# Shaping a Nanobody Interface on a DUF503 Domain-Containing Protein

Target, a DUF503 domain-containing protein from a Chloroflexota bacterium: MVVGTCELIFQLPENHSLKGKRQVSRSIVQQIRNRFNVSVAEVAALDRWQILSIGVTCATNDSRHANEVMSKVVDFAEDHNGGAVLHQHHIEILST

Starting nanobody (VHH), 118 residues: QVQLVESGGGLVQPGGSLRLSCVASGFTSSYGSMNWFRQAPGKEREFVAGVSGRSGDTYYADSVKGRFTVSRDDAKNTVYLQMNSLKPEDTGVYYCKRYDSDRGESLWGQGTQVTVSS

Structure prediction before any mutation:
């Protein structure tokens, strides 16, 4: 079994509340979930107003496919973020 | 080999205008999100304005809405910041920032100085 993972780190420079952050988080999570066959959620920095950490995973039998899916998720997130600034991402492909 | 180069800064009187440019080179995609930040002496860098990747949606800090306009020329890999009605509070070094999806990180330009003073 191959597991693809991706962590996306956004900055939210105009956000001044946890409520505002949660609205941005829900929008990004829903858009990724609608476009890709992946599991996705906010995974860290839950108490930070201006940092958003989103985790994405997929299960497959092909490491190349897992990497392609995660790379496409990164490209999508850079374009569809509602004003969040994608700062960093990290992809790992794990064979189990 | 990837670079961001800002230009167009200078000294201007209050109420004046400047247009900043940021030229990106060496990136594999011309559609990356591009953002302007500024840093006044003794302060942290703060967001000014940005343009989303392929969508081209624009975003502004409250302090500059209505005065600054960000735009992008994808054919030249260049983003612009038109700054009108400049105030002394706009003084600082202006940086562009672009996400490099190949490296998984953001890159900064060297900055261009903007000084608004009588």
């Amino acid at each position: 079994m191959v597991v693809g993972t991706c962590e996306l780190i956004f900055q939210l420079p105009e956000n001044h509340s946890l409520k505002g952050k949660r609205q941005v988080s829900r929008s990004i999570v829903q858009q990724i979930r609608n476009r890709f066959n992946v599991s996705v959620a906010e995974v860290a920095a839950l108490d930070r107003w201006q940092i958003l950490s989103i985790g994405v995973t997929c299960a497959t039998n092909d490491s190349r496919h897992a990497n392609e899916v995660m790379s496409k998720v990164v490209d999508f997130a850079e374009d569809h973020n509602g004003g969040a600034v994608l700062h960093q991402h990290h992809i790992e492909i794990l064979s189990t | 080999q990837v670079q961001l180069v800002e230009s167009g800064g200078g000294l201007v009187q209050p109420g004046g205008s400047l247009r900043l440019s940021c030229v990106a080179s060496g990136f594999t995609s011309s559609y990356g999100s591009m953002n302007w930040f500024r840093q006044a002496p003794g302060k942290e860098r703060e967001f000014v304005a940005g343009v989303s990747g392929r969508s081209g949606d624009t975003y502004y800090a409250d302090s500059v809405k209505g005065r600054f306009t960000v735009s992008r020329d994808d054919a030249k890999n260049t983003v612009y910041l038109q700054m009108n009605s400049l105030k002394p509070e706009d003084t600082g070094v202006y940086y562009c920032k672009r996400y490099d999806s190949d490296r998984g990180e953001s890159l900064w330009g060297q900055g261009t100085q903007v000084t608004v003073s009588s």

The site spans four neighboring pieces of the target. A helix contributes Val74, Asp75, Phe76, Glu78 and Asp79. The loop after it runs through His80, Asn81, Gly82 and Gly83, and leads into a strand from Val85 to His89. A separate loop adds Pro13, Glu14 and His16. The surface therefore mixes acidic side chains, exposed backbone and a few greasy patches.

The structures and the effects on binding are both computed from models, and no experiment has tested them. Binder residues are numbered sequentially along the chain shown, not by an antibody scheme. Each design below starts from the working design, meaning the best so far, and its changes are kept only if it ranks higher.

## CDR2 and CDR3 meet the loop and the strand

Problem: Position 52 lies in CDR2 and position 97 at the start of CDR3. What does S52E/K97R do to the starting nanobody?

Solution: The modelled interface improves by a large margin, and both changes carry forward. The starting nanobody has no reliable modelled placement, so its old contacts cannot be described. In the new model, Glu52 lies against the target's Asp79 and its side chain hydrogen-bonds to the backbone of Asn81 and Gly82. Arg97 hydrogen-bonds to the backbone of Leu86. Reach may matter at position 52, since Glu is longer than Ser. The two changes come together, so neither can be credited alone.

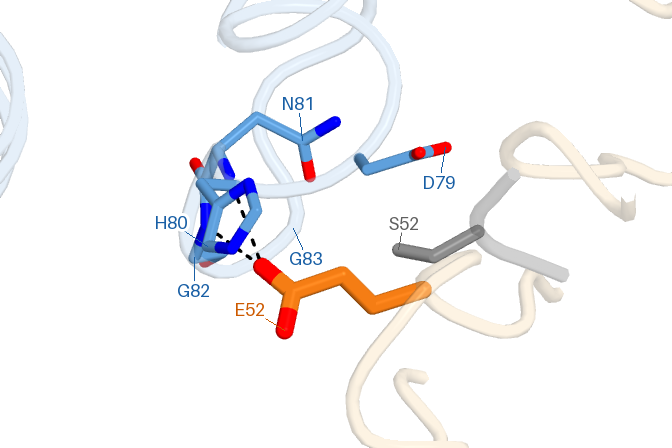
Close-up of S52E, with the old side chain gray, the new one orange and the target's residues, including Asp79, Asn81 and Gly82, in blue. Here and below, any dashes link polar atoms that lie close in one sampled model; the discussion ignores those that don't recur across predictions.

Problem: Positions 53 and 54 follow in CDR2, while 101 sits in the middle of CDR3. How does G53S/R54W/S101H compare with the working design?

Solution: This design is favored by the calculation, and all three changes are kept. Ser53 now rests against Asp79, which Gly53 only grazed. Trp54 keeps the backbone-to-backbone hydrogen bond with Asp79 that Arg54 had, and its contact with His80, but no longer leans on Asp79. His101 replaces a glancing Ser contact with hydrogen bonds to Ser71 and Asp75, and also touches Val74. Probably His simply offers more size and polarity than Ser there, though the three changes are not separated.

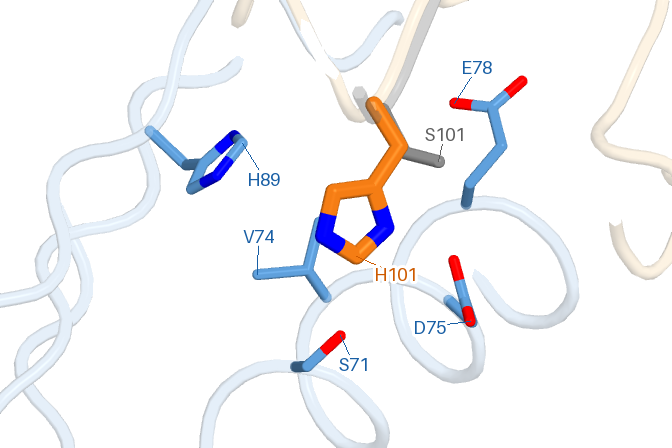
Close-up of S101H beside the target's Ser71, Val74, Asp75, Glu78 and His89.

## CDR3 at the helix, with CDR2 alongside

Problem: S53K puts a positive charge in CDR2, H101R puts one in CDR3, and D102E lengthens the neighboring acid. What is the combined effect?

Solution: Binding is predicted to diminish sharply, so the working design stands. The new charges do find partners: Lys53 forms a salt bridge with Glu78, and Arg101 forms one with Asp75. Position 102 has no steady target contact before or after. Elsewhere, Ser33 loses a hydrogen bond to Asn81, Glu52 loses one to the Asn81 backbone, and Phe47 no longer rests on Glu14. These losses may outweigh the added charge pairs.

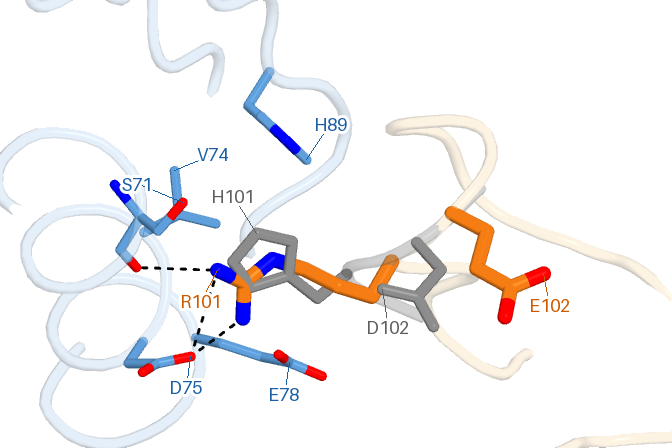
Close-up of H101R and D102E near the target's Ser71, Val74, Asp75, Glu78 and His89.

Problem: Suppose Asp102 is left alone and only S53K/H101R is made. Does the picture change?

Solution: The modelled interface still deteriorates, though less severely, and neither change is kept. The milder drop suggests that D102E adds to the harm in the previous design. Lys53 now only grazes Asp79, where Ser53 sat snugly. Arg101 forms salt bridges with both Asp75 and Glu78, while Trp54 trades its contact with His80 for one with Asp79. Extra charge pairing evidently does not guarantee a better prediction.

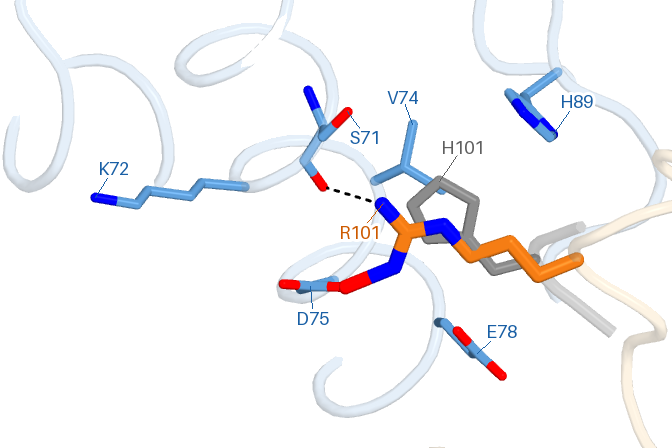
Close-up of H101R near the target's Ser71, Lys72, Val74, Asp75, Glu78 and His89.

Problem: Now Ser53 stays, H101R is made again, and D57N removes a negative charge late in CDR2. Where does D57N/H101R land?

Solution: The calculation favors it, and both changes join the working design. Arg101 gives up the hydrogen bonds of His101 for a salt bridge with Asp75, and lies against Val74 and Asp75. Position 57 has no steady target contact in either form. Ser33 gains hydrogen bonds to Asp79, and Glu52 again rests on that residue. Opposite charges suit Arg101 and Asp75, but the same pairing appears in the two designs with Lys53, so it cannot be the whole story.

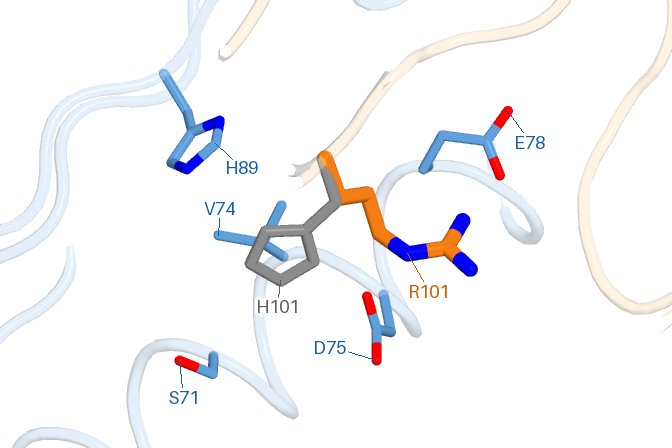
Close-up of H101R near the target's Ser71, Val74, Asp75, Glu78 and His89.

## CDR1 on the helix and Tyr59 at the glycine loop

Problem: Position 32 is in CDR1, facing the helix, and position 59 is at the far end of CDR2. What follows from G32R/Y59A?

Solution: The design is strongly disfavored, and the working design is unchanged. Arg32 gains salt bridges with Asp75 and Glu78, where Gly32 made only slight contact. Ala59, however, loses the contact Tyr59 makes with Gly82 and Gly83, and Ser33 loses hydrogen bonds to Glu78 and Asn81. Ala is probably too small to cover the glycines, a loss the new charge pairs do not appear to repay.

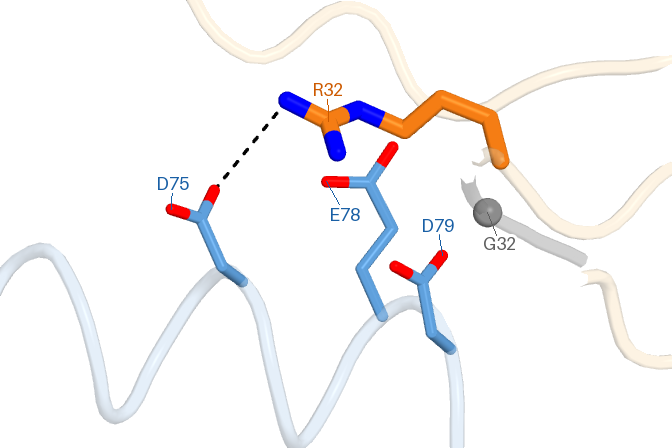
Close-up of G32R near the target's Asp75, Glu78 and Asp79.

Problem: Y31H and Y59T replace two tyrosines, one in CDR1 and one in CDR2, with smaller polar residues. How does the pair fare?

Solution: It is predicted to diminish binding, and neither change is kept. His31 preserves the hydrogen bond to the Asp75 backbone and the contact with Asp79, but shifts from Asp75 to Glu78 for the rest of its packing. Thr59 swaps Tyr59's cover over Gly82 and Gly83 for hydrogen bonds to Asn81. Ser33 again loses hydrogen bonds to Glu78 and Asn81. The smaller side chains may simply cover less of the target.

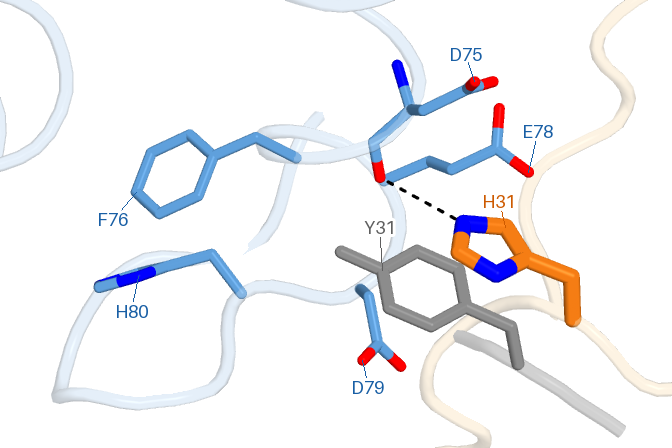
Close-up of Y31H near the target's Asp75, Phe76, Glu78, Asp79 and His80.

## CDR3 along the strand

Problem: In Y59W/Y99L, one CDR2 aromatic becomes a larger one, while a CDR3 tyrosine facing the strand becomes an aliphatic residue. Is the exchange worthwhile?

Solution: The modelled interface deteriorates, so both tyrosines stay. Trp59 still covers Gly82 and Gly83. Tyr99 touches Glu78, Leu86, Gln88 and His89 and hydrogen-bonds to His89, through both its backbone and its side chain; Leu99 keeps much of the packing but none of the hydrogen bonds. That fits its chemistry, since a Leu side chain cannot form them. Ser33 also loses its hydrogen bonds to Asp79.

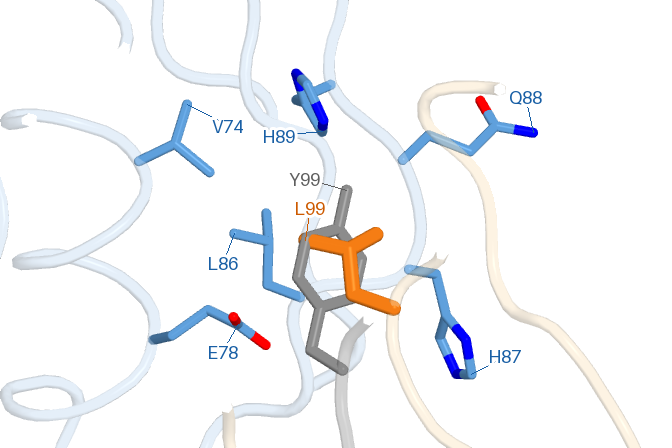
Close-up of Y99L near the target's Val74, Glu78, Leu86, His87, Gln88 and His89.

Problem: G32R returns, this time with Y99T in CDR3. Does a small polar residue at 99 serve beside Arg32?

Solution: The calculation disfavors this design, and the working design remains. Arg32 forms salt bridges with Asp75 and Asp79. Thr99 hydrogen-bonds to Glu78 and to the Leu86 backbone, but loses contact with Gln88 and His89. Ser33's hydrogen bonds to Glu78 and Asp79 disappear as well. Thr has no ring, which probably leaves less surface against the strand.

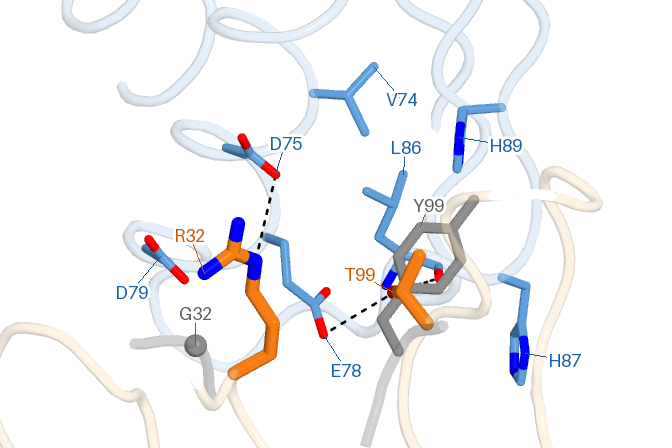
Close-up of Y99T and G32R near the target's Asp75, Glu78, Asp79, Leu86 and His89.

Problem: S33F enlarges a CDR1 residue, Y99W enlarges the CDR3 aromatic, and S106D adds an acid late in CDR3. What does the trio do?

Solution: Predicted binding falls heavily, and nothing is carried forward. In the working design, Ser33 hydrogen-bonds to Glu78, Asp79 and Asn81, Tyr99 spans the strand, and Ser106 just grazes His87. The new design has no reliable modelled placement, so its contacts cannot explain the fall. Crowding by the larger side chains is one possibility.

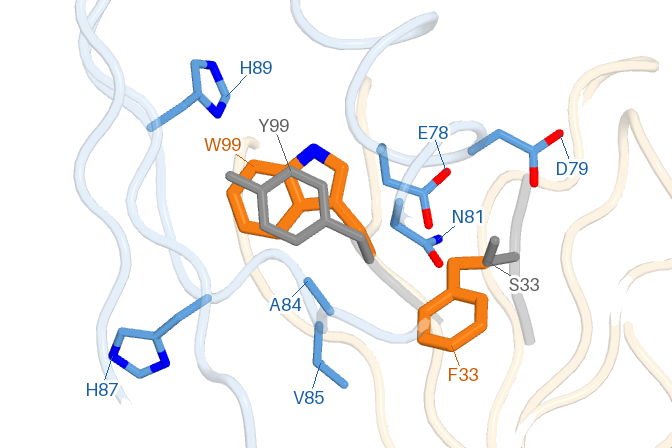
Close-up of Y99W and S33F, laid onto the earlier design's pose, near the target's Glu78, Asp79, Asn81, His87 and His89.

Problem: Y31F removes a hydroxyl in CDR1, Y99V removes a ring in CDR3, and G104L adds bulk near the end of that loop. Can the interface take all three?

Solution: Not according to the calculation, which places this design far below the working one. Tyr31 had been hydrogen-bonding to the Asp75 backbone, and Phe31 has no hydroxyl with which to do so. Gly104 had made only light contact with the strand. Again the model gives no dependable placement, leaving the cause unresolved among the three.

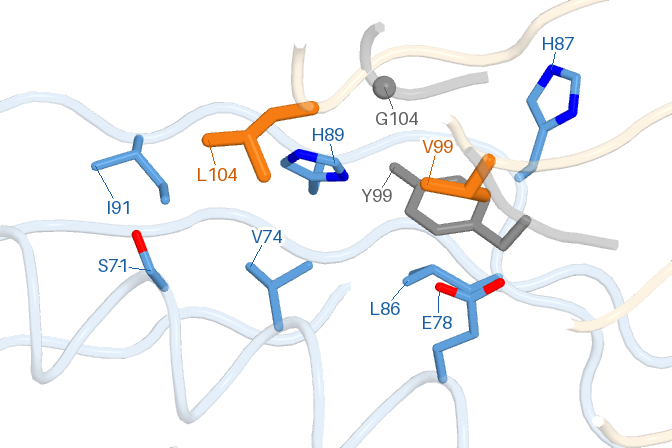
Close-up of Y99V and G104L near the target's Val74, Glu78, Leu86, His87 and His89.

Problem: S33V, Y59F and Y99F each take away a hydroxyl, in CDR1, CDR2 and CDR3. How much does that polarity matter?

Solution: The combination is strongly disfavored, and all three original residues stay. The hydroxyl-bearing side chains of Ser33 and Tyr99 hydrogen-bond to the target in the working design, whereas Tyr59 mainly covers Gly82 and Gly83. Lost hydrogen bonding is a plausible reason, but without a trustworthy placement for the new design it stays a guess.

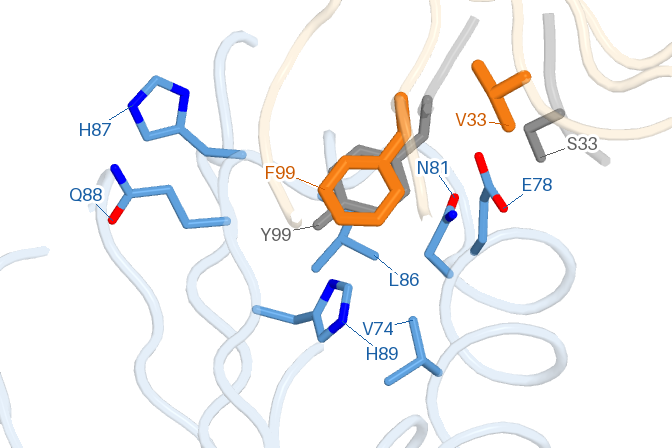
Close-up of Y99F and S33V near the target's Glu78, Asn81, Leu86, Gln88 and His89.

## CDR1 against the helix

Problem: Y31S and N35G both shrink CDR1 side chains. What happens at the helix?

Solution: The modelled interface deteriorates badly, and the working design holds. Ser31 hydrogen-bonds to Asp79 but loses Tyr31's packing on Asp75 and Asp79, along with its hydrogen bond to the Asp75 backbone. Asn35 had only brushed Val85, and Gly35 has no steady contact. Ser33 also loses its hydrogen bonds to Asp79. The missing aromatic ring probably contributes, though N35G is not tested separately.

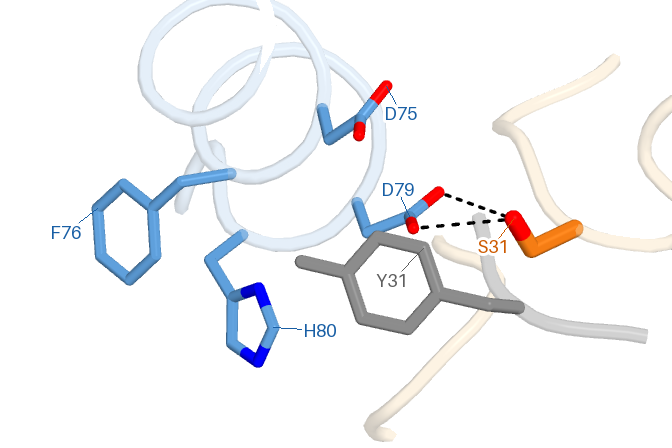
Close-up of Y31S near the target's Asp75, Phe76, Asp79 and His80.

## CDR2 over the end of the helix

Problem: S53G/W54R restores the starting residues at two CDR2 positions. Does the present interface still need Ser and Trp?

Solution: It seems to, since the change is predicted to diminish binding and is not kept. Gly53 and Arg54 both retain backbone hydrogen bonds to Asp79. What goes is the side-chain hydrogen bonding of Ser53 and Trp54, plus the Trp packing on Asp79 and His80. Gly has no side chain to replace the Ser contact, which may explain part of the decline.

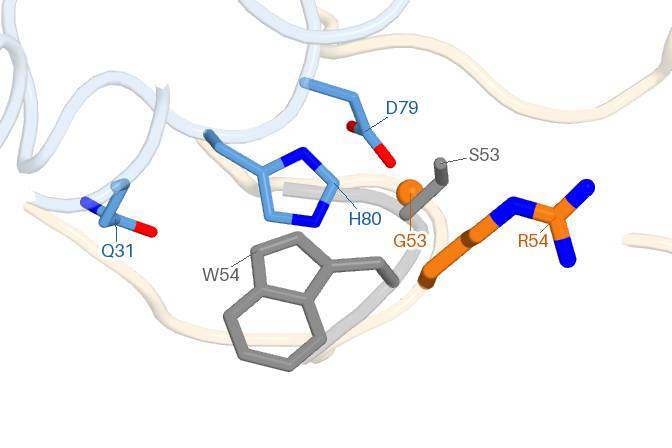
Close-up of W54R and S53G near the target's Gln31, Asp79 and His80.

Problem: S33N and E52N place amides in CDR1 and CDR2. Can they take over from Ser and Glu?

Solution: The calculation says no, by a wide margin, and the working design stays as it is. Asn33 hydrogen-bonds to the Ala84 backbone instead of to Glu78, Asp79 and Asn81. Asn52 only grazes Glu78 and Asp79, losing Glu52's hydrogen bonds to the Asn81 and Gly82 backbone. Asn is shorter than Glu, so lost reach is a likely factor. Ser53 and Trp54 also lose hydrogen bonds to Asp79.

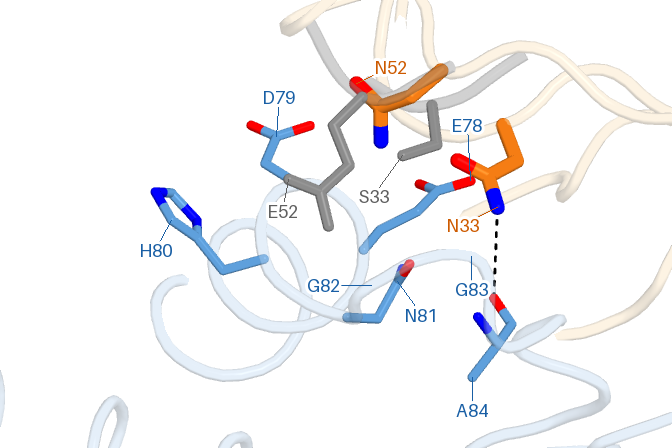
Close-up of S33N and E52N near the target's Glu78, Asp79, Asn81, Gly82 and Ala84.

## The glycine loop and the strand together

Problem: Y59R puts a positive charge beside the glycine loop, and Y99H keeps a ring at the strand. Is that enough?

Solution: Binding is again predicted to drop sharply, and neither change is adopted. Arg59 hydrogen-bonds to the Pro13 backbone but covers only Gly83. His99 retains Tyr99's packing and a hydrogen bond to His89. Ser33 loses hydrogen bonds to Asp79, and Phe47 leaves Glu14, yet new backbone hydrogen bonds form along the strand. These mixed contacts do not clearly explain so large a fall.

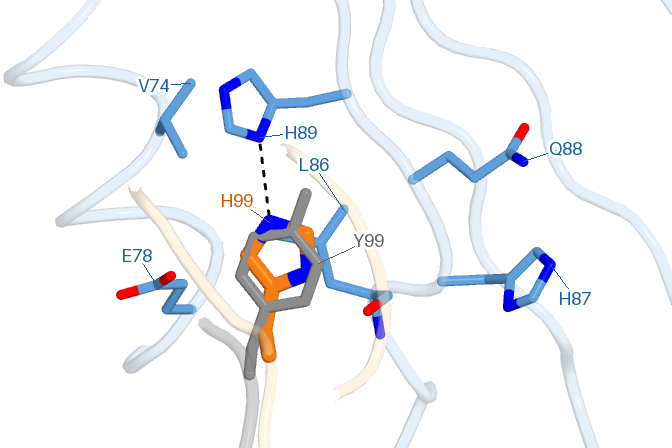
Close-up of Y99H near the target's Val74, Glu78, Leu86, His87, Gln88 and His89.

## The overall best design

The best design overall is the working design carrying S52E/G53S/R54W/D57N/K97R/H101R, where H101R followed S101H. It is computed to be far better than the start, with a confidently modelled interface.

Final sequence: QVQLVESGGGLVQPGGSLRLSCVASGFTSSYGSMNWFRQAPGKEREFVAGVESWSGNTYYADSVKGRFTVSRDDAKNTVYLQMNSLKPEDTGVYYCRRYDRDRGESLWGQGTQVTVSS

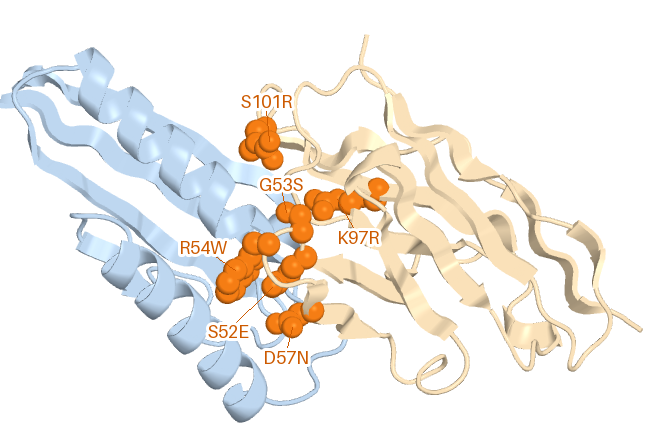
The whole final complex, with the target pale blue, the binder pale orange and the side chains that differ from the start as orange spheres.

## What this target wants from a binder

The predictions favor a CDR2 that grips the end of the helix and the loop after it. Position 52 wants a side chain long enough to hydrogen-bond to the backbone of Asn81 and Gly82, as Glu does. Position 53 suits small, polar Ser, and position 54 suits Trp against His80 and Asp79. Tyr59 covers the glycines; every replacement tried there ranks lower, though always alongside another change.

In CDR1, Tyr31 offers both a ring and a hydrogen bond, while Ser33 is small and polar enough to bond with the helix end and Asn81. Larger or greasier residues at 33 appear only in designs that fall heavily. In CDR3, Tyr99 combines packing with hydrogen bonding along the strand, and none of its replacements ranks higher, again always in combination. Arg97 reaches the Leu86 backbone, and Arg101 pairs with Asp75.

What to avoid is adding positive charge merely because the helix is acidic. Arg32 and Lys53 can form salt bridges, yet every design containing either ranks lower. The predictions favor keeping the shared network around Asp79 and Asn81 intact over gaining one more charge pair.